# A nanobody against a Megasphaera relaxase domain

The target was a relaxase/mobilisation nuclease domain-containing protein from Megasphaera, possibly a single domain of it, and the binder was a nanobody (VHH).

Target sequence: MSILKFVDRTPKTISQMYTYLTDPEKTDIGGIFGIGINPRMAVEEMNFAQLVYYRDKLEHPYIQIIFSFDKNLVLSLATLRKICMEIGYVLMPDERQVLGTIHYKETNHIHCHYILNYVGIQGNLYRQKYSVKYYKGKRLIT

Starting nanobody: EVQLVESGGGVVQPGGSLRLSCVASRIIFSTSSMAWYRQTPGNQRDWLATILSNGALVYADSVKGRFTVSRDNAKNTVYLQMNSLRPEDTALYYCRDNNYAYWGQGTLVTVSS

Folding the sequences together gives this model.
């Protein structure tokens, strides 16, 4: 069974999370993607979106969600990225910037970290739309 | 203390096939995540594939459809089946144990006519 985890709040900035999640021992350019952002500029673009809506002093500037694959998947990296991007669209409650990082190299688990900007495209703050039970009950298309 | 020994390398013509093996000792292989990499002179090691203890497998796009990875936990062995080999596949091939961060010595594959 695949595992979905909404990560408890952490004191890390978006920049610190980016550095942590893009560790070249865990991932590479092929495992990093963006929804509504250029992934190479994710920190700047997410911070700028917060600044535009006067939300640049948020205590918790992002939400982290982890999706872990628990089955005998056999996929190319490109296919895995497509699946992870589709999951990212399912996970976001409304239109907002998402950074996805797939850990697939030196890892004991194939998983994707999603960093969702707490500020949406319309300036709205994140609000979890569906319960974790809803996401676990919904069969995510692979 | 941990030992990973690759074998099965050699010289092969373009379009040919080779099967590499990596035998592990002094690790708990049944719970280890294993990987294949390759390296050409003067370059960093290129990741090729990761195979988890549960059999989950991710391949680099460059070897999609040509390389297959499998493992035999009873023999503490991970395999790399390489088909449709090209001159660009000429490299030193390494296996890696991701749990203990150990590398094998490598086995040389040369693809030339």
């Amino acid at each position: 069974m695949s595992i979905l985890k909404f990560v408890d709040r952490t004191p890390k900035t978006i920049s610190q999370m980016y550095t942590y999640l893009t560790d070249p021992e865990k991932t590479d350019i092929g495992g990093i993607f963006g929804i509504g952002i250029n992934p190479r500029m994710a920190v700047e673009e997410m911070n700028f979106a917060q600044l535009v809506y006067y939300r640049d002093k948020l205590e918790h500037p992002y939400i982290q969600i982890i999706f872990s694959f628990d089955k005998n998947l056999v996929l190319s990296l490109a296919t895995l990225r497509k699946i992870c991007m589709e999951i990212g669209y399912v996970l976001m409650p409304d239109e907002r910037q998402v950074l996805g990082t797939i850990h697939y190299k030196e890892t004991n688990h194939i998983h994707c970290h999603y960093i969702l900007n707490y500020v949406g495209i319309q300036g709205n703050l994140y609000r979890q739309k569906y319960s974790v039970k809803y996401y676990k009950g919904k069969r995510l298309i692979t | 203390e941990v030992q990973l020994v690759e074998s099965g390398g050699g010289v092969v013509q373009p379009g040919g096939s080779l099967r590499l093996s990596c035998v592990a000792s002094r690790i708990i292989f049944s719970t280890s995540s294993m990987a294949w990499y390759r390296q050409t002179p003067g370059n960093q090691r290129d990741w090729l594939a990761t195979i988890l203890s549960n059999g989950a497998l991710v391949y680099a796009d460059s070897v999609k459809g040509r390389f297959t990875v499998s493992r035999d936990n009873a023999k503490n062995t991970v395999y790399l089946q390489m088909n449709s080999l090209r001159p660009e596949d000429t490299a030193l091939y390494y296996c890696r144990d991701n749990n203990y961060a150990y590398w094998g010595q490598g086995t040389l594959v040369t693809v030339s006519s």

Residues are numbered sequentially along each chain, without an antibody numbering scheme. Nothing was measured in a laboratory: all structures and changes in binding were computed.

The site had two parts. Target L73 to S76 formed a strand, preceded by a loop and followed by a helix bearing L77, A78 and L80. The nanobody's CDR2 paired with this stretch, backbone to backbone. Nearby, the target loop from Y104 to I110 met all three CDRs and framework W47. Each variant was made from the best design so far, called the reference, and compared with it.

## CDR2 along the target strand

The first substitution was L57T in CDR2. The backbone of L57 hydrogen-bonded to that of target L73 and L75, while its side chain rested against V74. Predicted binding was far weaker, and the model could not place the variant with confidence. Threonine is shorter and more polar than leucine, so it probably covered V74 poorly.

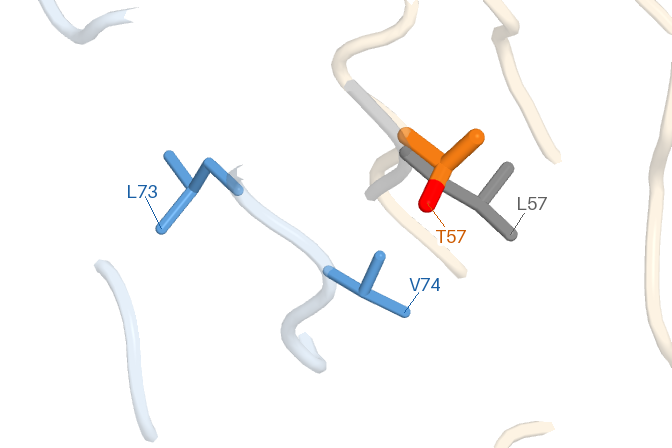
L57T beside target L73 and V74, with the old side chain in gray, the new one in orange and target residues in blue. These views use one predicted model apiece and draw its polar contacts as dashes; a bond that most other predictions lack is treated as absent in the text.

Further along CDR2, Y59 paired its backbone with target L75 and L77. With Y59T, computed binding was essentially unchanged, and the starting design remained the reference. Threonine kept the pairing, and nanobody N99 gained a hydrogen bond to target N108. Position 59 seemed to contribute mainly through its backbone, which needs no aromatic ring.

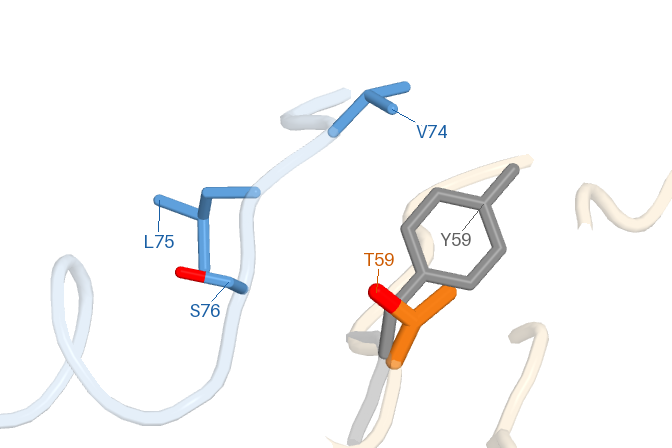
Y59T with target V74, L75 and S76.

V58I added a carbon to the CDR2 residue between those two, which nestled against target L77, L80 and I110. The variant scored level with the reference and was not kept. Isoleucine still touched L80 and I110 but no longer L77. Nanobody Y59 settled against target L75 and S76, while framework K64 left S76. These contacts may simply have traded off against one another.

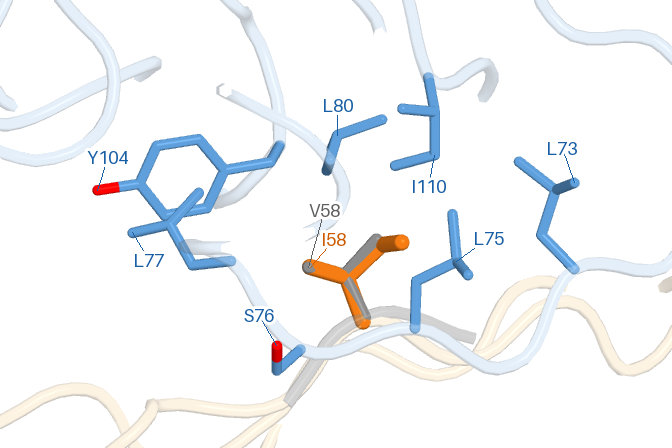
V58I among target residues including L77, L80 and I110.

## Between the target loop and strand

T50, in CDR2, hydrogen-bonded to the backbone of target Y104 and K105. When T50I replaced its hydroxyl with an ethyl group, the modelled interface deteriorated sharply. No reliable binding geometry emerged. Isoleucine keeps threonine's branched shape but cannot form side-chain hydrogen bonds, so it likely left polar groups on the target loop without a partner.

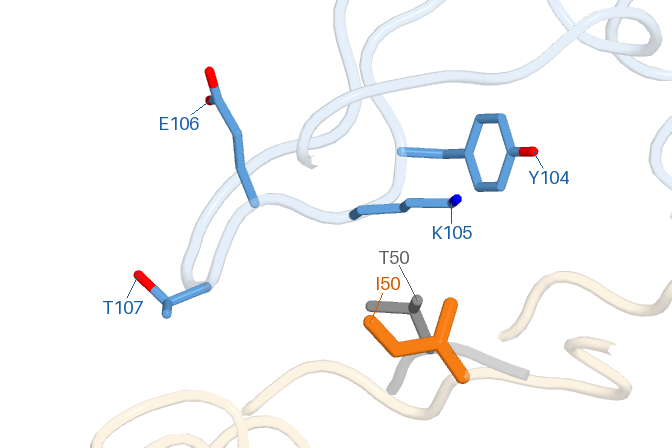
T50I next to target Y104 to T107.

L57D put a negative charge in place of the leucine that lay against target V74. This was expected to hurt binding badly, and the arrangement of the complex became uncertain. Aspartate is costly to strip of water, and a valine neighbour would offer it little in return.

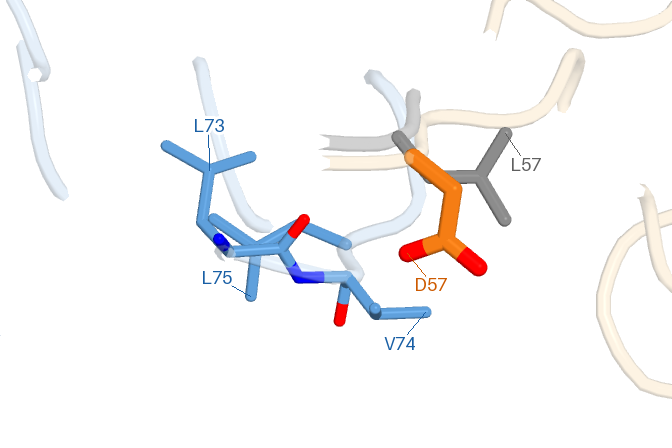
L57D, laid onto the earlier design's pose, near target L73, V74 and L75.

V58L offered another hydrophobic side chain where valine touched target L77, L80 and I110. It scored far below the reference, with no trustworthy pose. Because isoleucine, an isomer of leucine, had been tolerated, shape was a likelier cause than volume. Valine and isoleucine branch at the beta carbon, next to the backbone, which suits a strand. Leucine branches one carbon further out.

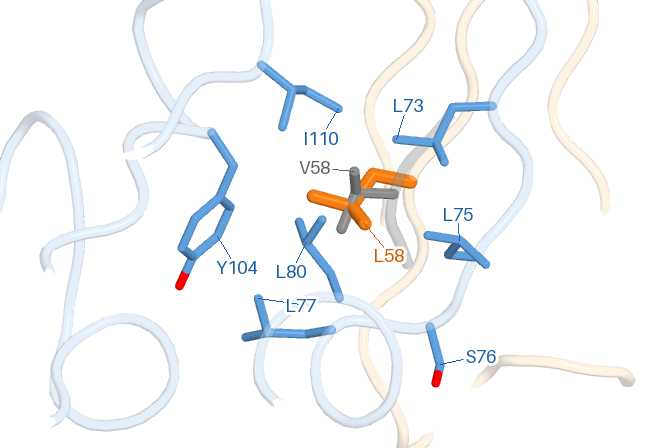
V58L with nearby target residues, including L77, L80 and I110.

## CDR3 and CDR2 at the target loop

In CDR3, R96 lay against target E106 and formed a salt bridge with it. R96S made this residue small and neutral. Computed binding went down steeply, and the model no longer settled on a convincing complex. Serine has neither the reach nor the charge to pair with the glutamate, a plausible reason for the loss.

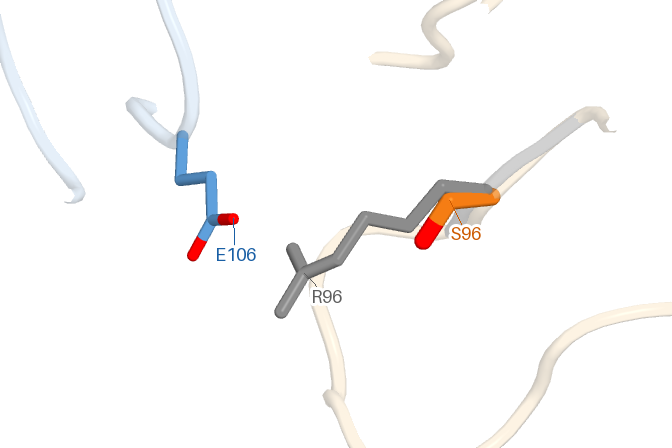
R96S, laid onto the earlier design's pose, with target E106.

L52I moved the branch point of a CDR2 side chain that leaned on target N108, H109 and I110. The modelled interface improved, and this variant became the reference. Isoleucine touched the same residues, but the contacts around it shifted. A hydrogen bond to the backbone of target T107 passed from nanobody S33 to N98, and Y59 closed onto target L75 and S76 as K64 left S76. Beta branching may have steadied CDR2, although the contacts alone did not explain the gain.

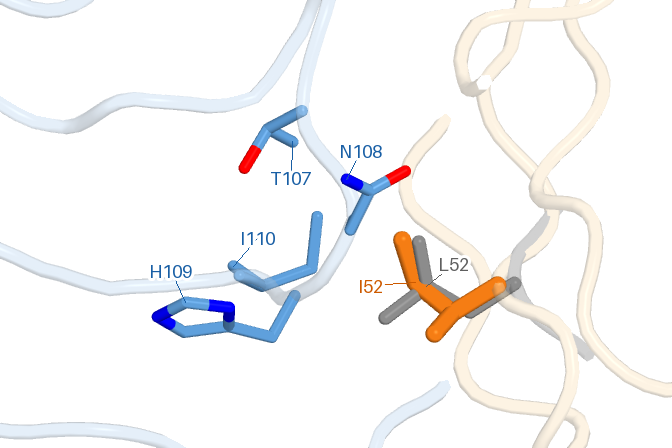
L52I against target T107, N108, H109 and I110.

## CDR2 across both parts of the site

L57T was tried again, now with I52 present. The leucine still paired with target L73 and L75 and covered V74. Predicted binding was weaker than the reference's. This time the model gave a pose, in which threonine preserved the backbone pairing but lost V74, and nanobody Y59 lost its packing against target L75 and S76. New contacts from nanobody Y37, A56 and K64 to target E106, N72 and L75, respectively, did not compensate. Backbone pairing alone was apparently insufficient here.

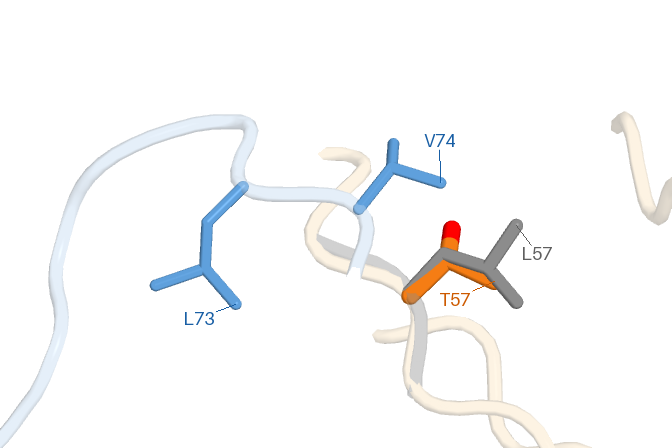
L57T in the I52 design, with target L73 and V74.

T50S removed only a methyl group from the residue bonded to the backbone of target Y104 and K105. The variant scored well below the reference. Serine retained those hydrogen bonds, and nanobody S33, Y37 and W47 even gained contacts. However, I52 lost target H109, and Y59 lost its packing on target L75 and S76. Threonine's methyl may fill a small space or hold the hydroxyl in position, so the hydroxyl was probably only part of the requirement.

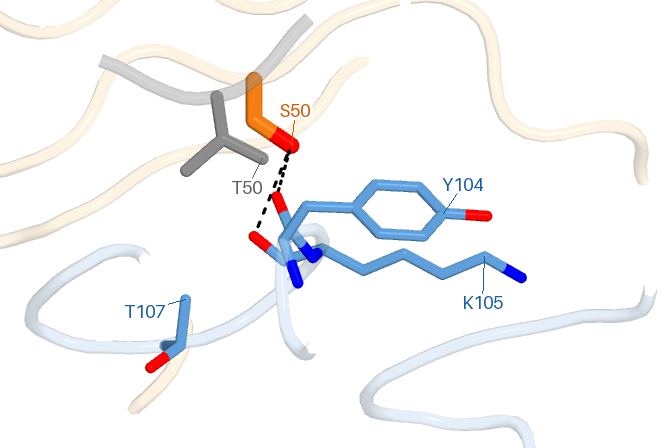
T50S near target Y104, K105 and T107.

N54, at the turn of CDR2, only grazed target D70 and K71. With a bulky ring installed there by N54W, computed binding went down. The tryptophan did reach target H109, but the added contact brought no net benefit. A large hydrophobic group may have been ill suited to the charged edge of the site.

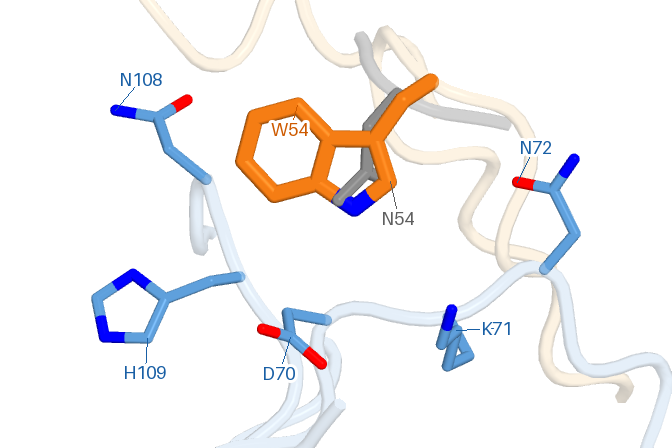
N54W with target D70, K71, N72, N108 and H109.

T50L placed a longer, nonpolar side chain where threonine hydrogen-bonded to target Y104 and K105. The modelled interface deteriorated severely, leaving no dependable pose. Leucine lacks the hydroxyl and may also have crowded the loop.

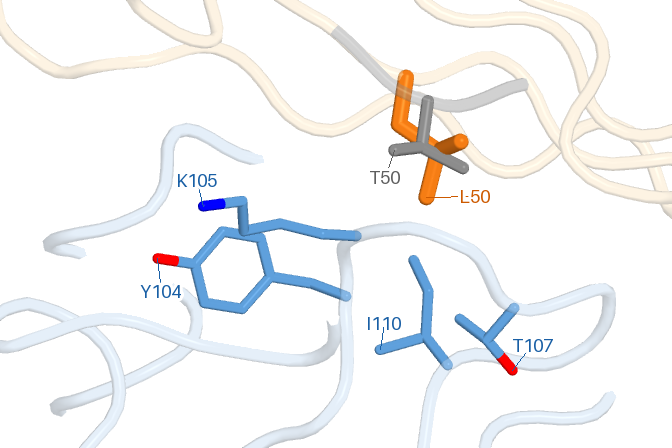
T50L beside target Y104, K105, T107 and I110.

T50I was then repeated in the I52 design, again replacing the hydroxyl that engaged target Y104 and K105. Predicted binding was much weaker, and the placement was again uncertain. The change at position 52 had evidently not made a nonpolar residue acceptable at 50.

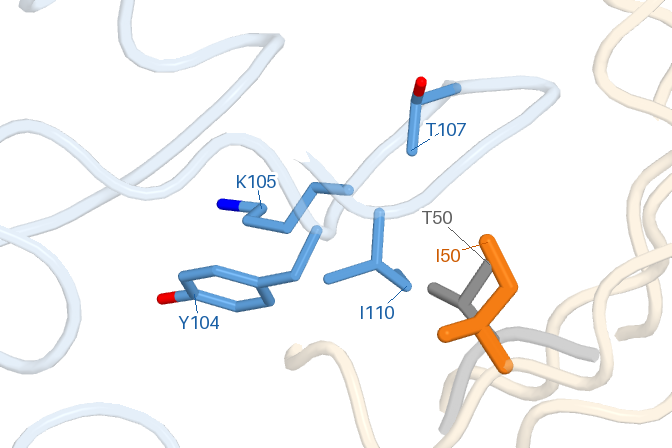
T50I in the I52 design, near target Y104, K105, T107 and I110.

T50Y offered the same target backbone groups a hydroxyl at the end of an aromatic ring. It was expected to hurt greatly, and the model found no convincing way to dock it. Tyrosine's hydroxyl sits much further from the backbone than threonine's. Taken together, the substitutions at 50 suggested a snug polar site that needed both threonine's chemistry and its shape.

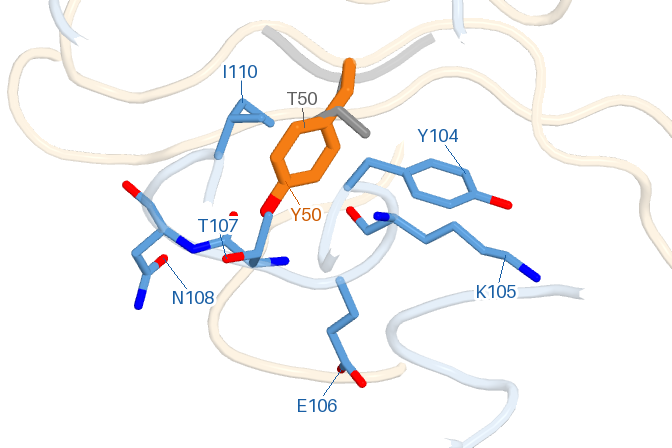
T50Y, laid onto the earlier design's pose, with target Y104 to N108 and I110.

## The CDR2 turn, the salt bridge and the strand

G55T gave a side chain to a CDR2 glycine that had only brushed target L73. Computed binding went up, and the new reference carried both I52 and T55. The threonine hydrogen-bonded to the backbone of target K71, and its own backbone paired with L73. Nanobody S33 took back the bond to target T107 from N98 and also touched N108, while V58 gained packing against target L77. Threonine is less flexible than glycine and favors extended conformations, so it probably helped lengthen the strand pairing.

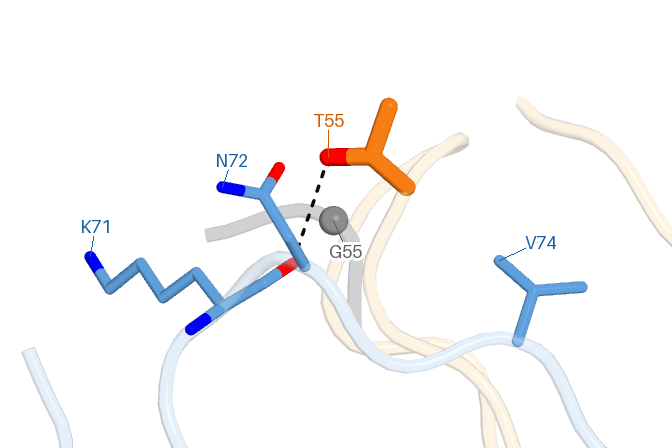
G55T alongside target K71, N72 and V74.

R96K exchanged one positive residue for another at the CDR3 salt bridge to target E106. This variant scored above the reference and replaced it, carrying I52, T55 and K96. Lysine kept both the salt bridge and the packing, so the contacts gave no reason for the improvement. Its slimmer tip may have fitted more easily. Set beside the serine result, this suggested that a long, positive side chain mattered more than arginine itself.

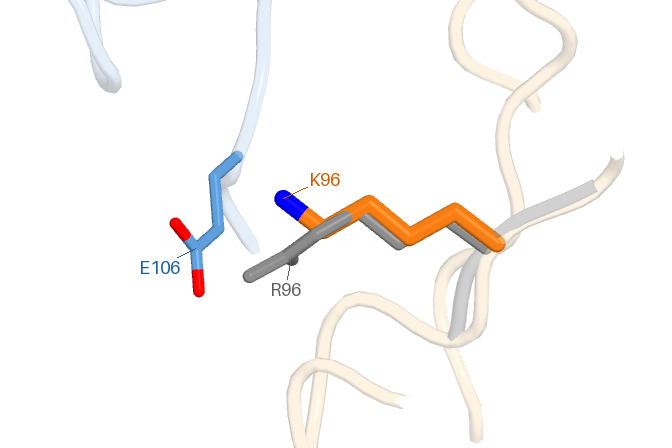
R96K facing target E106.

L57F enlarged the side chain that covered target V74, at the position paired with L73 and L75. Predicted binding was far weaker, and the reference stood. Phenylalanine kept all of those contacts, but nanobody V58 lost its packing against target L77, as did Y59 against L75. The rigid ring may have disturbed its neighbours' fit. With threonine and aspartate also scoring poorly, the position seemed to need leucine's size as well as its hydrophobicity.

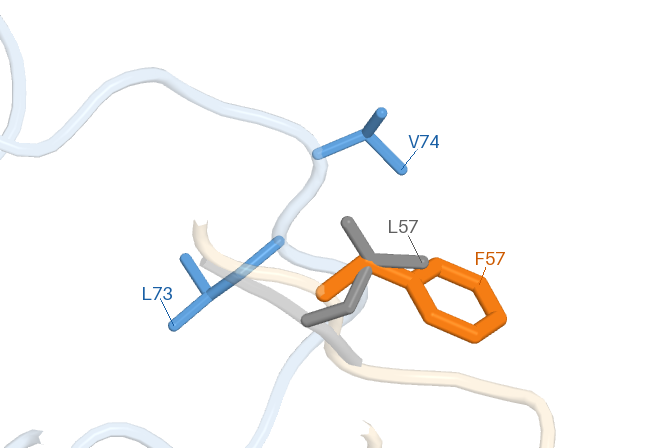
L57F with target L73 and V74.

## What the target asks of a binder

The best design combined L52I, G55T and R96K. It scored far above the starting nanobody, and its interface was modelled with confidence. In this model, the backbone of T55 paired with target N72 and L73.

Final nanobody: EVQLVESGGGVVQPGGSLRLSCVASRIIFSTSSMAWYRQTPGNQRDWLATIISNTALVYADSVKGRFTVSRDNAKNTVYLQMNSLRPEDTALYYCKDNNYAYWGQGTLVTVSS

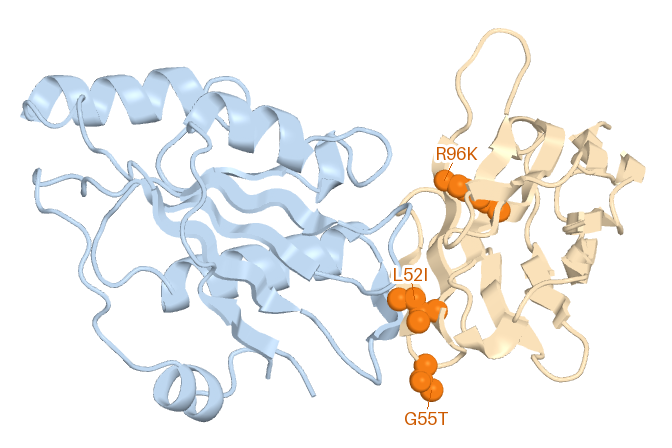
The final complex, with the target in pale blue, the nanobody in pale orange and side chains that differ from the start as orange spheres.

Along target N72 to L77, the predictions favored extended backbone pairing through nanobody positions 55, 57 and 59. Threonine was preferred to glycine at 55, leucine suited 57 opposite target V74, and 59 accepted tyrosine or threonine. Position 58 needed a beta-branched hydrophobic residue, valine or isoleucine, against target L80 and I110.

At the target loop, they favored threonine at nanobody position 50 for the backbone of Y104 and K105, isoleucine at 52 against N108 to I110, and a positive residue at 96, preferably lysine, opposite E106. Nanobody S33, W47, D61 and N98 also made contacts but were never varied.

The predictions argued against every replacement tried at 50, polar or aromatic residues at 57, leucine at 58, tryptophan at 54 and loss of the charge at 96. Overall, they favored compact side chains that extended the backbone pairing or refined an existing contact, and gave no reward for large added rings.